Side-chain swaps in a minibinder against a Legionellales DUF2147 protein

The target is a DUF2147 domain-containing protein from a Legionellales bacterium.

Target sequence: MTNYANKRNFFRTALLIIGYCVAQLAFAANTSPVGRWQTIDDGDNKPRSIVKINESNGVLSGNIEKIYYRTGEGPSDLCSKCTGERHNKPFIGMNILWGLTRYPDGQWKGGKIIDPESGNTYRCKLQVSPDGKTMTVRGYLGVSLLGRDQTWLRVS

Starting minibinder, 66 residues: DDTEYSDEQYDAFEEKLEQIDLEENPEIGAAYENLLREARKSRGDPPNSREPMAALRRFMRLVARQ

Predicted complex (target, then binder):
Amino acid sequence: MTNYANKRNFFRTALLIIGYCVAQLAFAANTSPVGRWQTIDDGDNKPRSIVKINESNGVLSGNIEKIYYRTGEGPSDLCSKCTGERHNKPFIGMNILWGLTRYPDGQWKGGKIIDPESGNTYRCKLQVSPDGKTMTVRGYLGVSLLGRDQTWLRVS
Amino acid sequence: DDTEYSDEQYDAFEEKLEQIDLEENPEIGAAYENLLREARKSRGDPPNSREPMAALRRFMRLVARQ
């Protein structure tokens, strides 16, 4: 008859394998842009908004989920400086990032971002950091050489 | 000059830029330095895009003549 020592050794071996696999998964960073991101104001380095990024058919989109209001701002504020379909629409829920697709180098490119405060639209590319905790978002006119970087912080 | 370029034209120009030896092309090198200077001025709040875009268009025209 098989004894309990064989079953006990099997469980110890299985626990080590499971522990190793769990440790491997714990070191894997989420490098997808999909999720919720805190944007940082370039001027005062304080949180400005939460943007929710989704992917559909390999294309990113991002909408304002939350705004950290400053003195004189509020949820009834409208984008008066936006043009077209965004003109005088609420900032909350606004689609501000669109059209980015993934490239082999790990960047997402070919898209646009709008700054709702100015109403200006920029070409956009982005990349999530290797640790998955930050994202560099570059907005630019014409060529990316003339671009500006923002660092967004992953919320989820 | 208010020439409007497409996104595709800007991308093609960036690829061409990687192949230009600025030391062998002093006029292009000077235009590149001017472009960088205008871009640095526009890093203020809010950004002024008119002068950097004009400098970029001048630089693109010089490169196209090579």

All the structures and outcomes here come from computational predictions judged at the binding interface, and none were measured.

The first step was P52Y, which reduced predicted binding. P52, in the binder's third helix, had only grazed target L146. With tyrosine there, the complex could not be modelled reliably, so there were no new contacts to read. A large aromatic side chain may simply not fit where the compact proline sat. The starting sequence remained the working design.

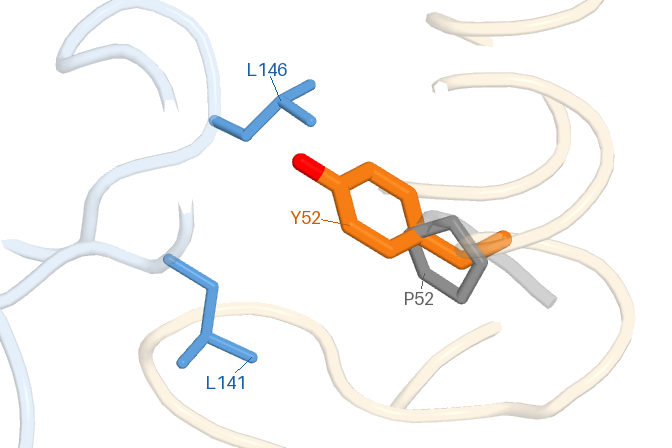
P52Y laid onto the earlier pose near target L141 and L146, with the old side chain gray, the new one orange and target residues blue. Each close-up shows one of several predicted models, with close polar atoms joined by dashes; the discussion ignores those that don't recur across predictions.

Next came D11E+E14D, a variant predicted to associate less readily than the working design. Both positions are in the binder's first helix. D11 had formed a salt bridge with target R123, while E14 lay against target V143 and hydrogen-bonded to S144, including its backbone. The swaps kept both charges but lengthened one side chain and shortened the other. No dependable pose emerged, which suggests that reach matters as well as charge, though neither swap can be blamed individually.

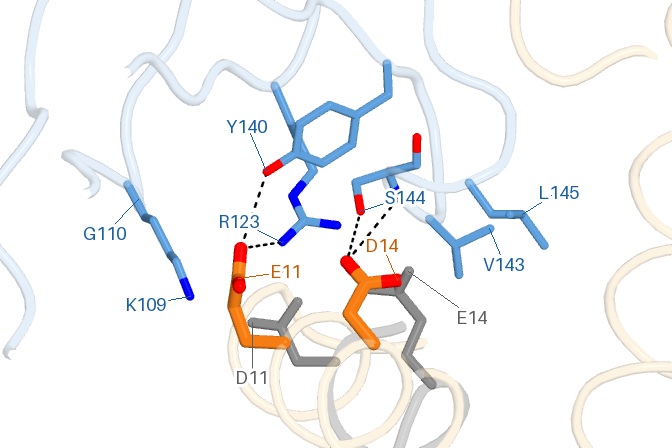
D11E+E14D, with target residues including R123, V143 and S144.

With E14W+M53L, the design came out as a weaker predicted binder. Tryptophan removed the carboxylate that had bonded to target S144, and leucine replaced a third-helix methionine resting on target L141. The binder's placement became uncertain, and this step alone could not say which swap was responsible.

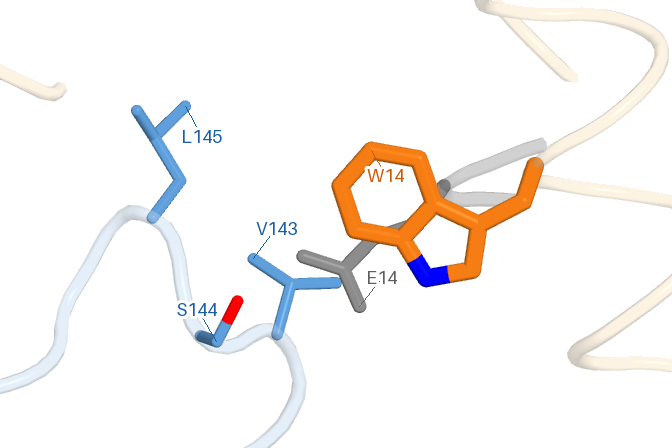
E14W laid onto the earlier pose beside target V143, S144 and L145.

Predicted binding after E14N+R43D was reduced. Asparagine can hydrogen-bond, but it is shorter than glutamate and neutral. Binder R43, in the second helix, had lightly brushed target G147 and R148, and aspartate reversed its charge. An acid near an arginine might look attractive, but the pair gave no trustworthy pose in which to check for such a contact.

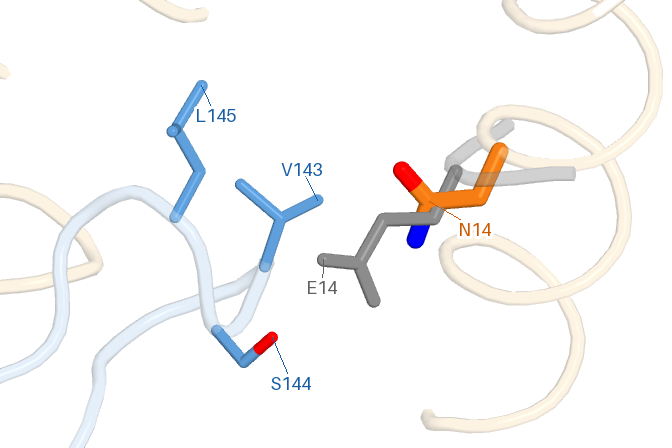
E14N laid onto the earlier pose near target V143, S144 and L145.

E14W was then tried alone, and was predicted to associate less readily than the working design. This swap was enough by itself to leave the pose unresolved. The likely explanation is that a bulky indole cannot accept the hydrogen bonds that glutamate took from target S144, whatever it might offer the neighbouring V143.

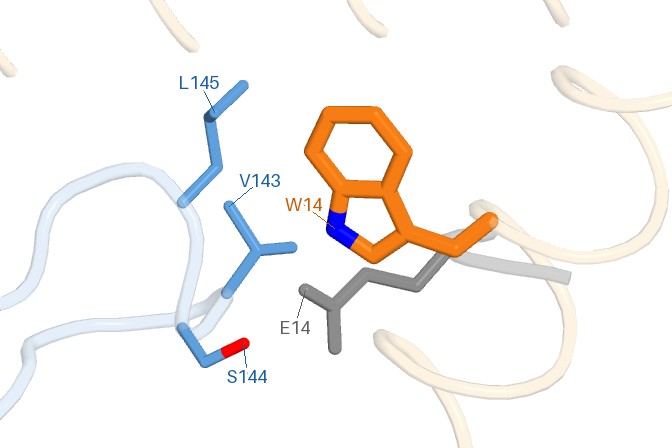
The single swap E14W laid onto the earlier pose, with target V143, S144 and L145.

M53L on its own made a stronger predicted binder. Leucine sat against target L141 just as methionine had, and elsewhere binder E14 settled against target S144 and binder L56 against target G142. A branched, less flexible hydrophobic side chain may have seated the third helix better on this greasy loop. The result also pointed to tryptophan as the problem in the earlier pair. M53L went into the working design.

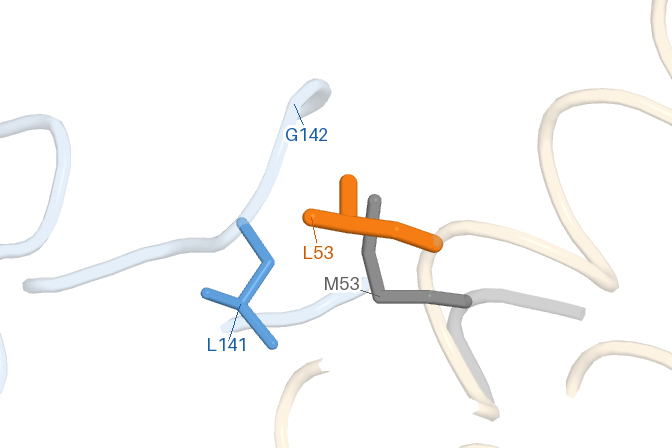
M53L beside target L141 and G142.

Predicted binding after P52E fell sharply. The proline had been just within reach of target L141 and L146, and the glutamate variant could not be placed with confidence. A charge between those leucines would probably be costly. Since tyrosine had also fared poorly, a reasonable inference is that this position suits something small and nonpolar, or needs proline's backbone shape.

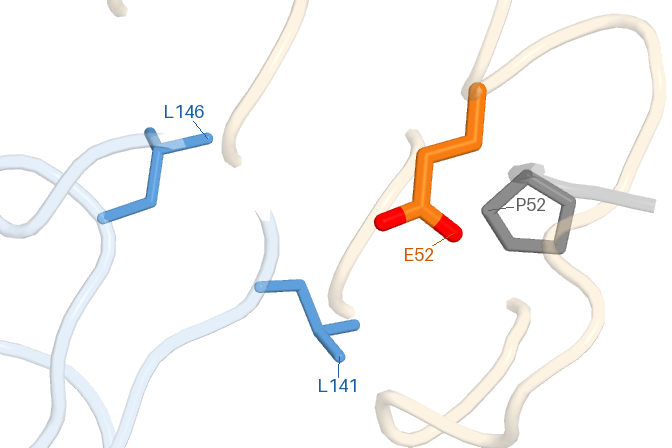
P52E near target L141 and L146.

The P46L variant was predicted to associate more readily than the working design. P46, in the loop between the binder's second and third helices, had made no lasting contact. Leucine reached target Y122, G139 and G147, a plausible home for a hydrophobic side chain because an aromatic ring and glycines offer surface it can approach closely. Binder G44 gained a backbone hydrogen bond to target R148, and binder P52 closed onto target L146. Against that, a backbone hydrogen bond from binder D7 to target R123 was lost, as was binder L56's contact with target G142. P46L was carried forward.

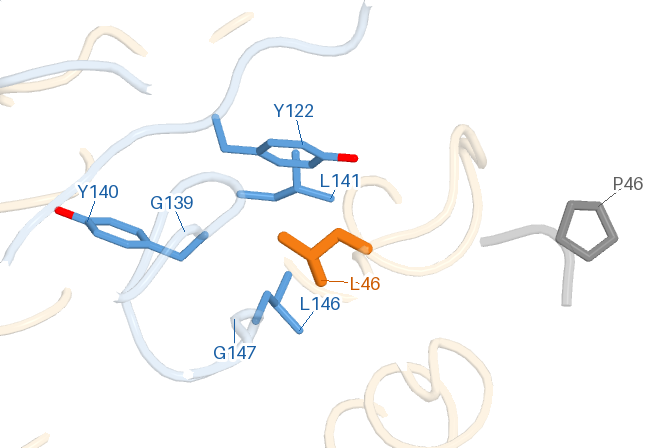
P46L, with the old binder laid onto the new pose, among target residues including Y122, G139 and G147.

F13L gave a weaker predicted binder. The first-helix phenylalanine had only skimmed target V143, and the smaller leucine made no consistent contact. The backbone hydrogen bond between binder G44 and target R148 also disappeared. The ring may help hold the binder in position, although the local contacts don't explain that distant loss.

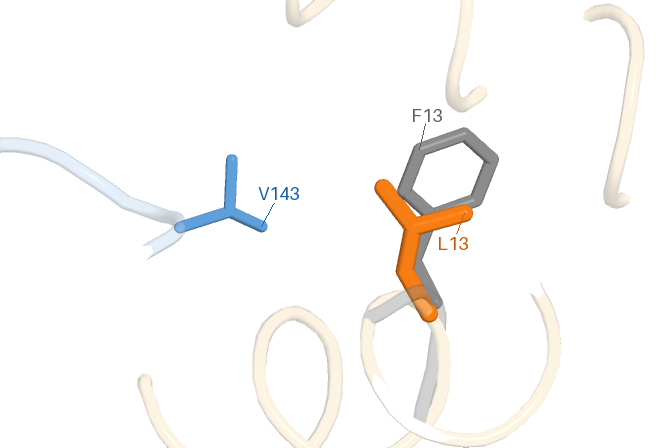
F13L near target V143.

E14I cut predicted binding by a large margin. Glutamate had lain along target V143 and S144 while hydrogen-bonding to the S144 backbone, and isoleucine left no reliable pose. It offers a nonpolar surface but no hydrogen-bond acceptor, so, as with tryptophan, the loss of that polar anchor is a plausible cause.

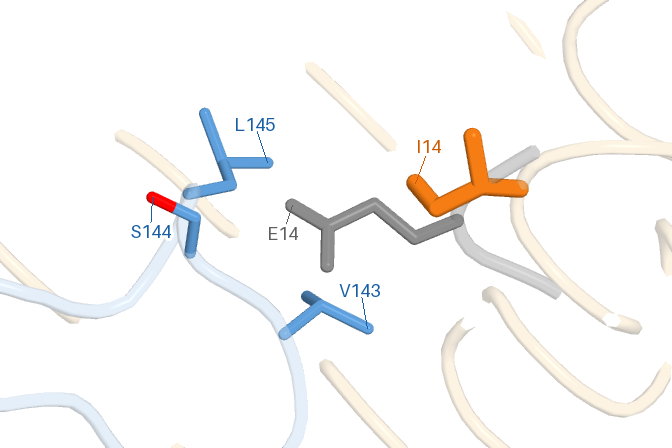
E14I laid onto the earlier pose beside target V143, S144 and L145.

E14D+A39Y was predicted to associate far less readily than the working design. Aspartate shortened the side chain reaching for target S144, while tyrosine added bulk at a second-helix alanine that had only just met target L146. Either change could account for the uncertain pose that followed, and their effects cannot be separated here.

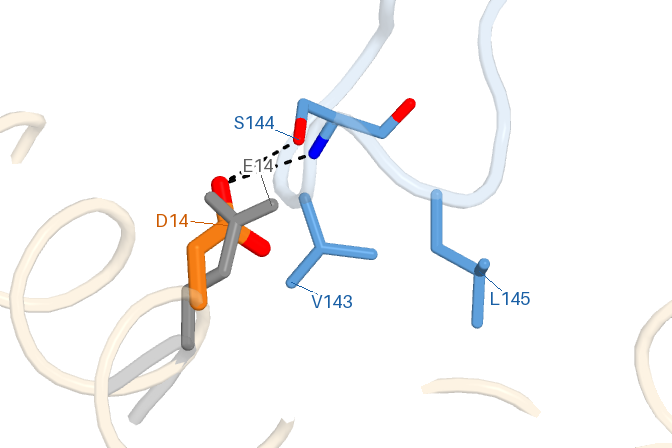
E14D with target V143, S144 and L145.

Reverting position 53 with L53M left predicted binding about the same. Methionine still lay against target L141, though binder G44 lost its backbone hydrogen bond to target R148. With L46 in place, either hydrophobic residue seemed adequate. The working design kept leucine.

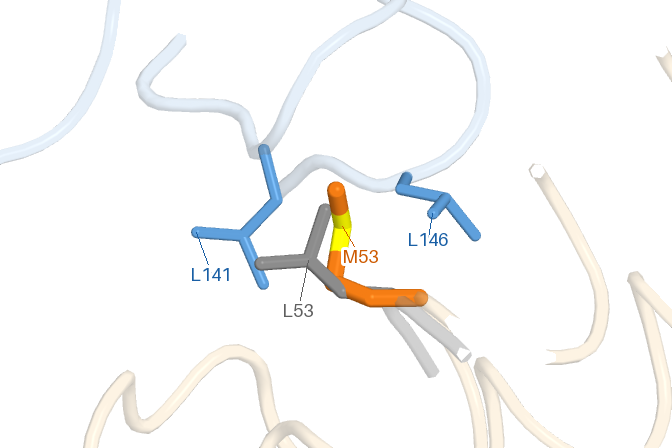
L53M near target L141 and L146.

Predicted binding after D45N+P47K improved greatly. Both swaps lie in the binder loop, flanking L46. D45 had been close to the like-charged target D42, whereas the neutral asparagine lightly touched target R148. P47 had no persistent contact by this stage, and lysine came to the edge of target D115, S118, N120 and Y122. Elsewhere, binder A39 met target L145, binder P52 met target L141, and binder R43 gained a backbone hydrogen bond to target R148.

Removing a repulsion and bringing a positive charge toward target D115 both make chemical sense, and losing the proline may have let the loop settle. Neither swap was tested alone, so the credit belongs to the pair. Both joined the working design.

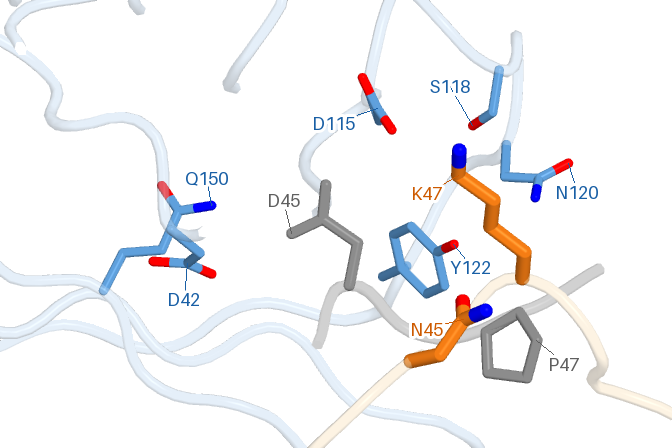
D45N+P47K, with target residues including D42, D115, S118, N120 and Y122.

The S49A variant was predicted to associate much less readily. Serine, near the start of the binder's third helix, had rested on target L141, which alanine hardly reached. Binder E14 gained a hydrogen bond to target S144, but binder A39, L46 and P52 lost their contacts with target L145, R148 and L141, respectively. Serines often stabilize the start of a helix, so the hydroxyl may have been organizing this region, though that is an inference.

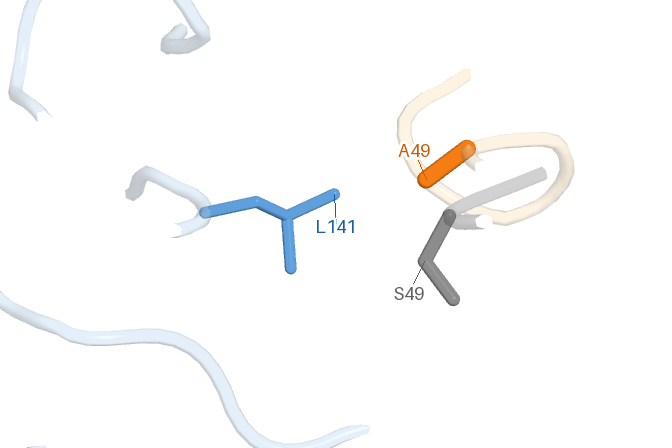
S49A beside target L141.

L53M was tried again on the updated working design and made a far weaker predicted binder. This time methionine left target L141 and merely brushed L146. Binder A39, L46 and P52 lost the same contacts as in the previous step. A swap that had been neutral was now costly, perhaps because the arrangement with the revised loop depended more on leucine's exact shape.

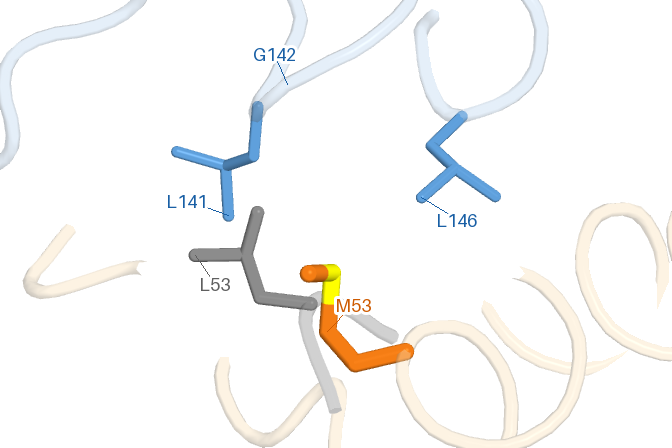
L53M with target L141, G142 and L146.

Predicted binding after E38Y+S42I dropped steeply. At these second-helix positions, tyrosine only grazed target L146, as glutamate had, and isoleucine lay against L146, as serine had. The larger side chains thus found no new partners. Meanwhile binder R43 lost its backbone hydrogen bond to target R148, and binder L46 came away from target Y122 and G147. Added bulk may have displaced the adjoining loop, but which swap mattered is unknown.

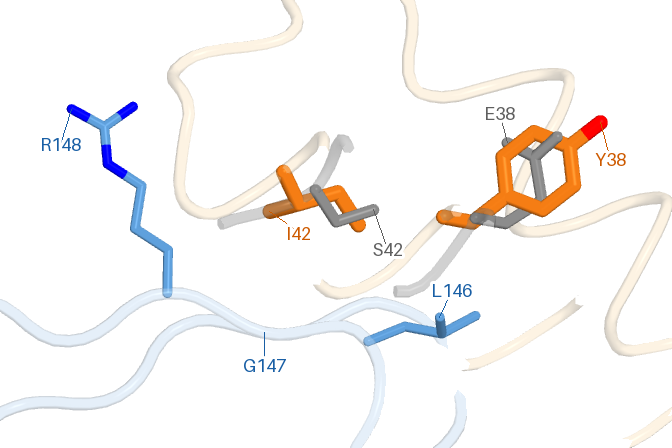
E38Y+S42I near target L146, G147 and R148.

The L35V variant was predicted to associate far less readily than the working design. Valine in the second helix still contacted target L145 and L146, and binder Y32 picked up L145. However, binder A39 lost that same leucine, and binder L46 lost target G147 and R148. Valine is shorter and less favorable in helices, so it may have held the same partners at the price of shifting the helix and loop.

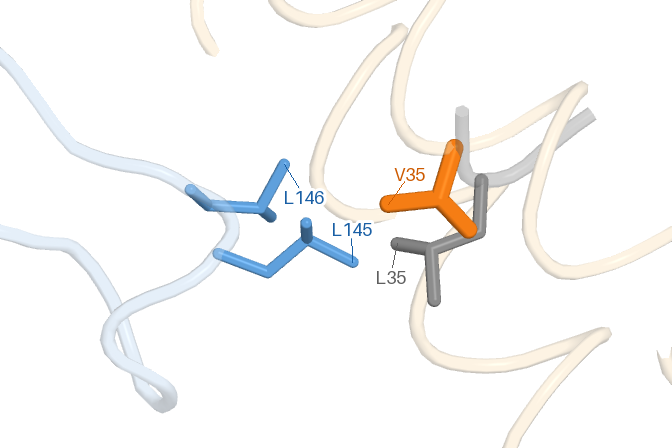
L35V against target L145 and L146.

Y32W+S49A produced a much weaker predicted binder. Tryptophan in the second helix reached target L145, which tyrosine had not steadily contacted, and A49 stayed against target L141. Binder E14 again gained a hydrogen bond to target S144. But binder A39 lost target L145, binder P52 lost target L141, and binder R43 lost its backbone bond to target R148. S49A had been costly alone, so this shows only that tryptophan did not rescue it.

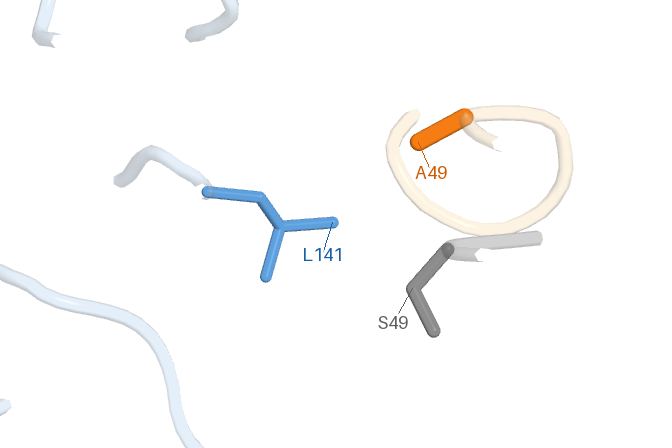
S49A, from the Y32W+S49A variant, with target L141.

Predicted binding after L22P+S49A was greatly reduced. Position 22, in a binder loop, had no stable target contact as either leucine or proline, and A49 made only a glancing one with target L141. Binder L35 lost target L146, while binder A39 and P52 again lost target L145 and L141. The resemblance to the other S49A variants suggests that the missing serine was enough, leaving the proline's own effect unclear.

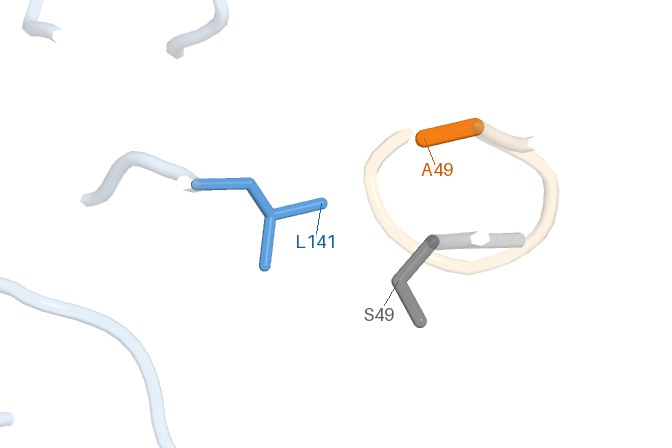
S49A, from the L22P+S49A variant, near target L141.

The best design overall was the working design carrying D45N+P46L+P47K+M53L. It was predicted to bind far better than the start, with a confidently modelled interface.

Final sequence: DDTEYSDEQYDAFEEKLEQIDLEENPEIGAAYENLLREARKSRGNLKNSREPLAALRRFMRLVARQ

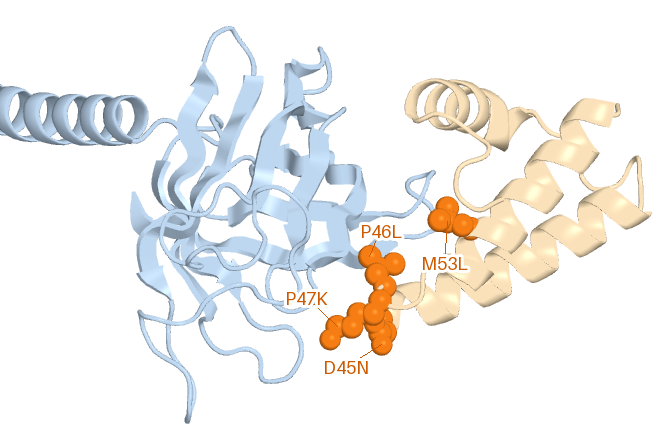
The whole final complex, with the target pale blue, the binder pale orange and the side chains that differ from the start shown as orange spheres.

For this target, the predictions favor a binder that wraps the hydrophobic loop from L141 to L146 with closely fitting side chains. On the binder, L35, L36, A39 and S42 cover target L145 and L146. S49, P52 and L53 meet target L141, while Y10 and L56 cover target G142 and V143. Leucine was preferred at 35 and, in the final setting, at 53, along with serine at 49 and proline at 52.

Around that patch, the models favor acids at binder 7 and 11 facing target K112 and R123, and a glutamate at 14 that can reach the target S144 backbone. In the binder loop they favor leucine at 46 against target Y122 and G147, flanked by a neutral 45 and a positive 47, with backbone hydrogen bonds from 43 and 44 to target R148.

The predictions argue against replacing binder E14, putting bulk or charge at 52, trimming F13, L35 or S49, or leaving an acid near target D42. Combinations that put larger residues along the second helix also fared poorly, and several variants that kept or gained a local contact still lost predicted affinity as contacts elsewhere slipped.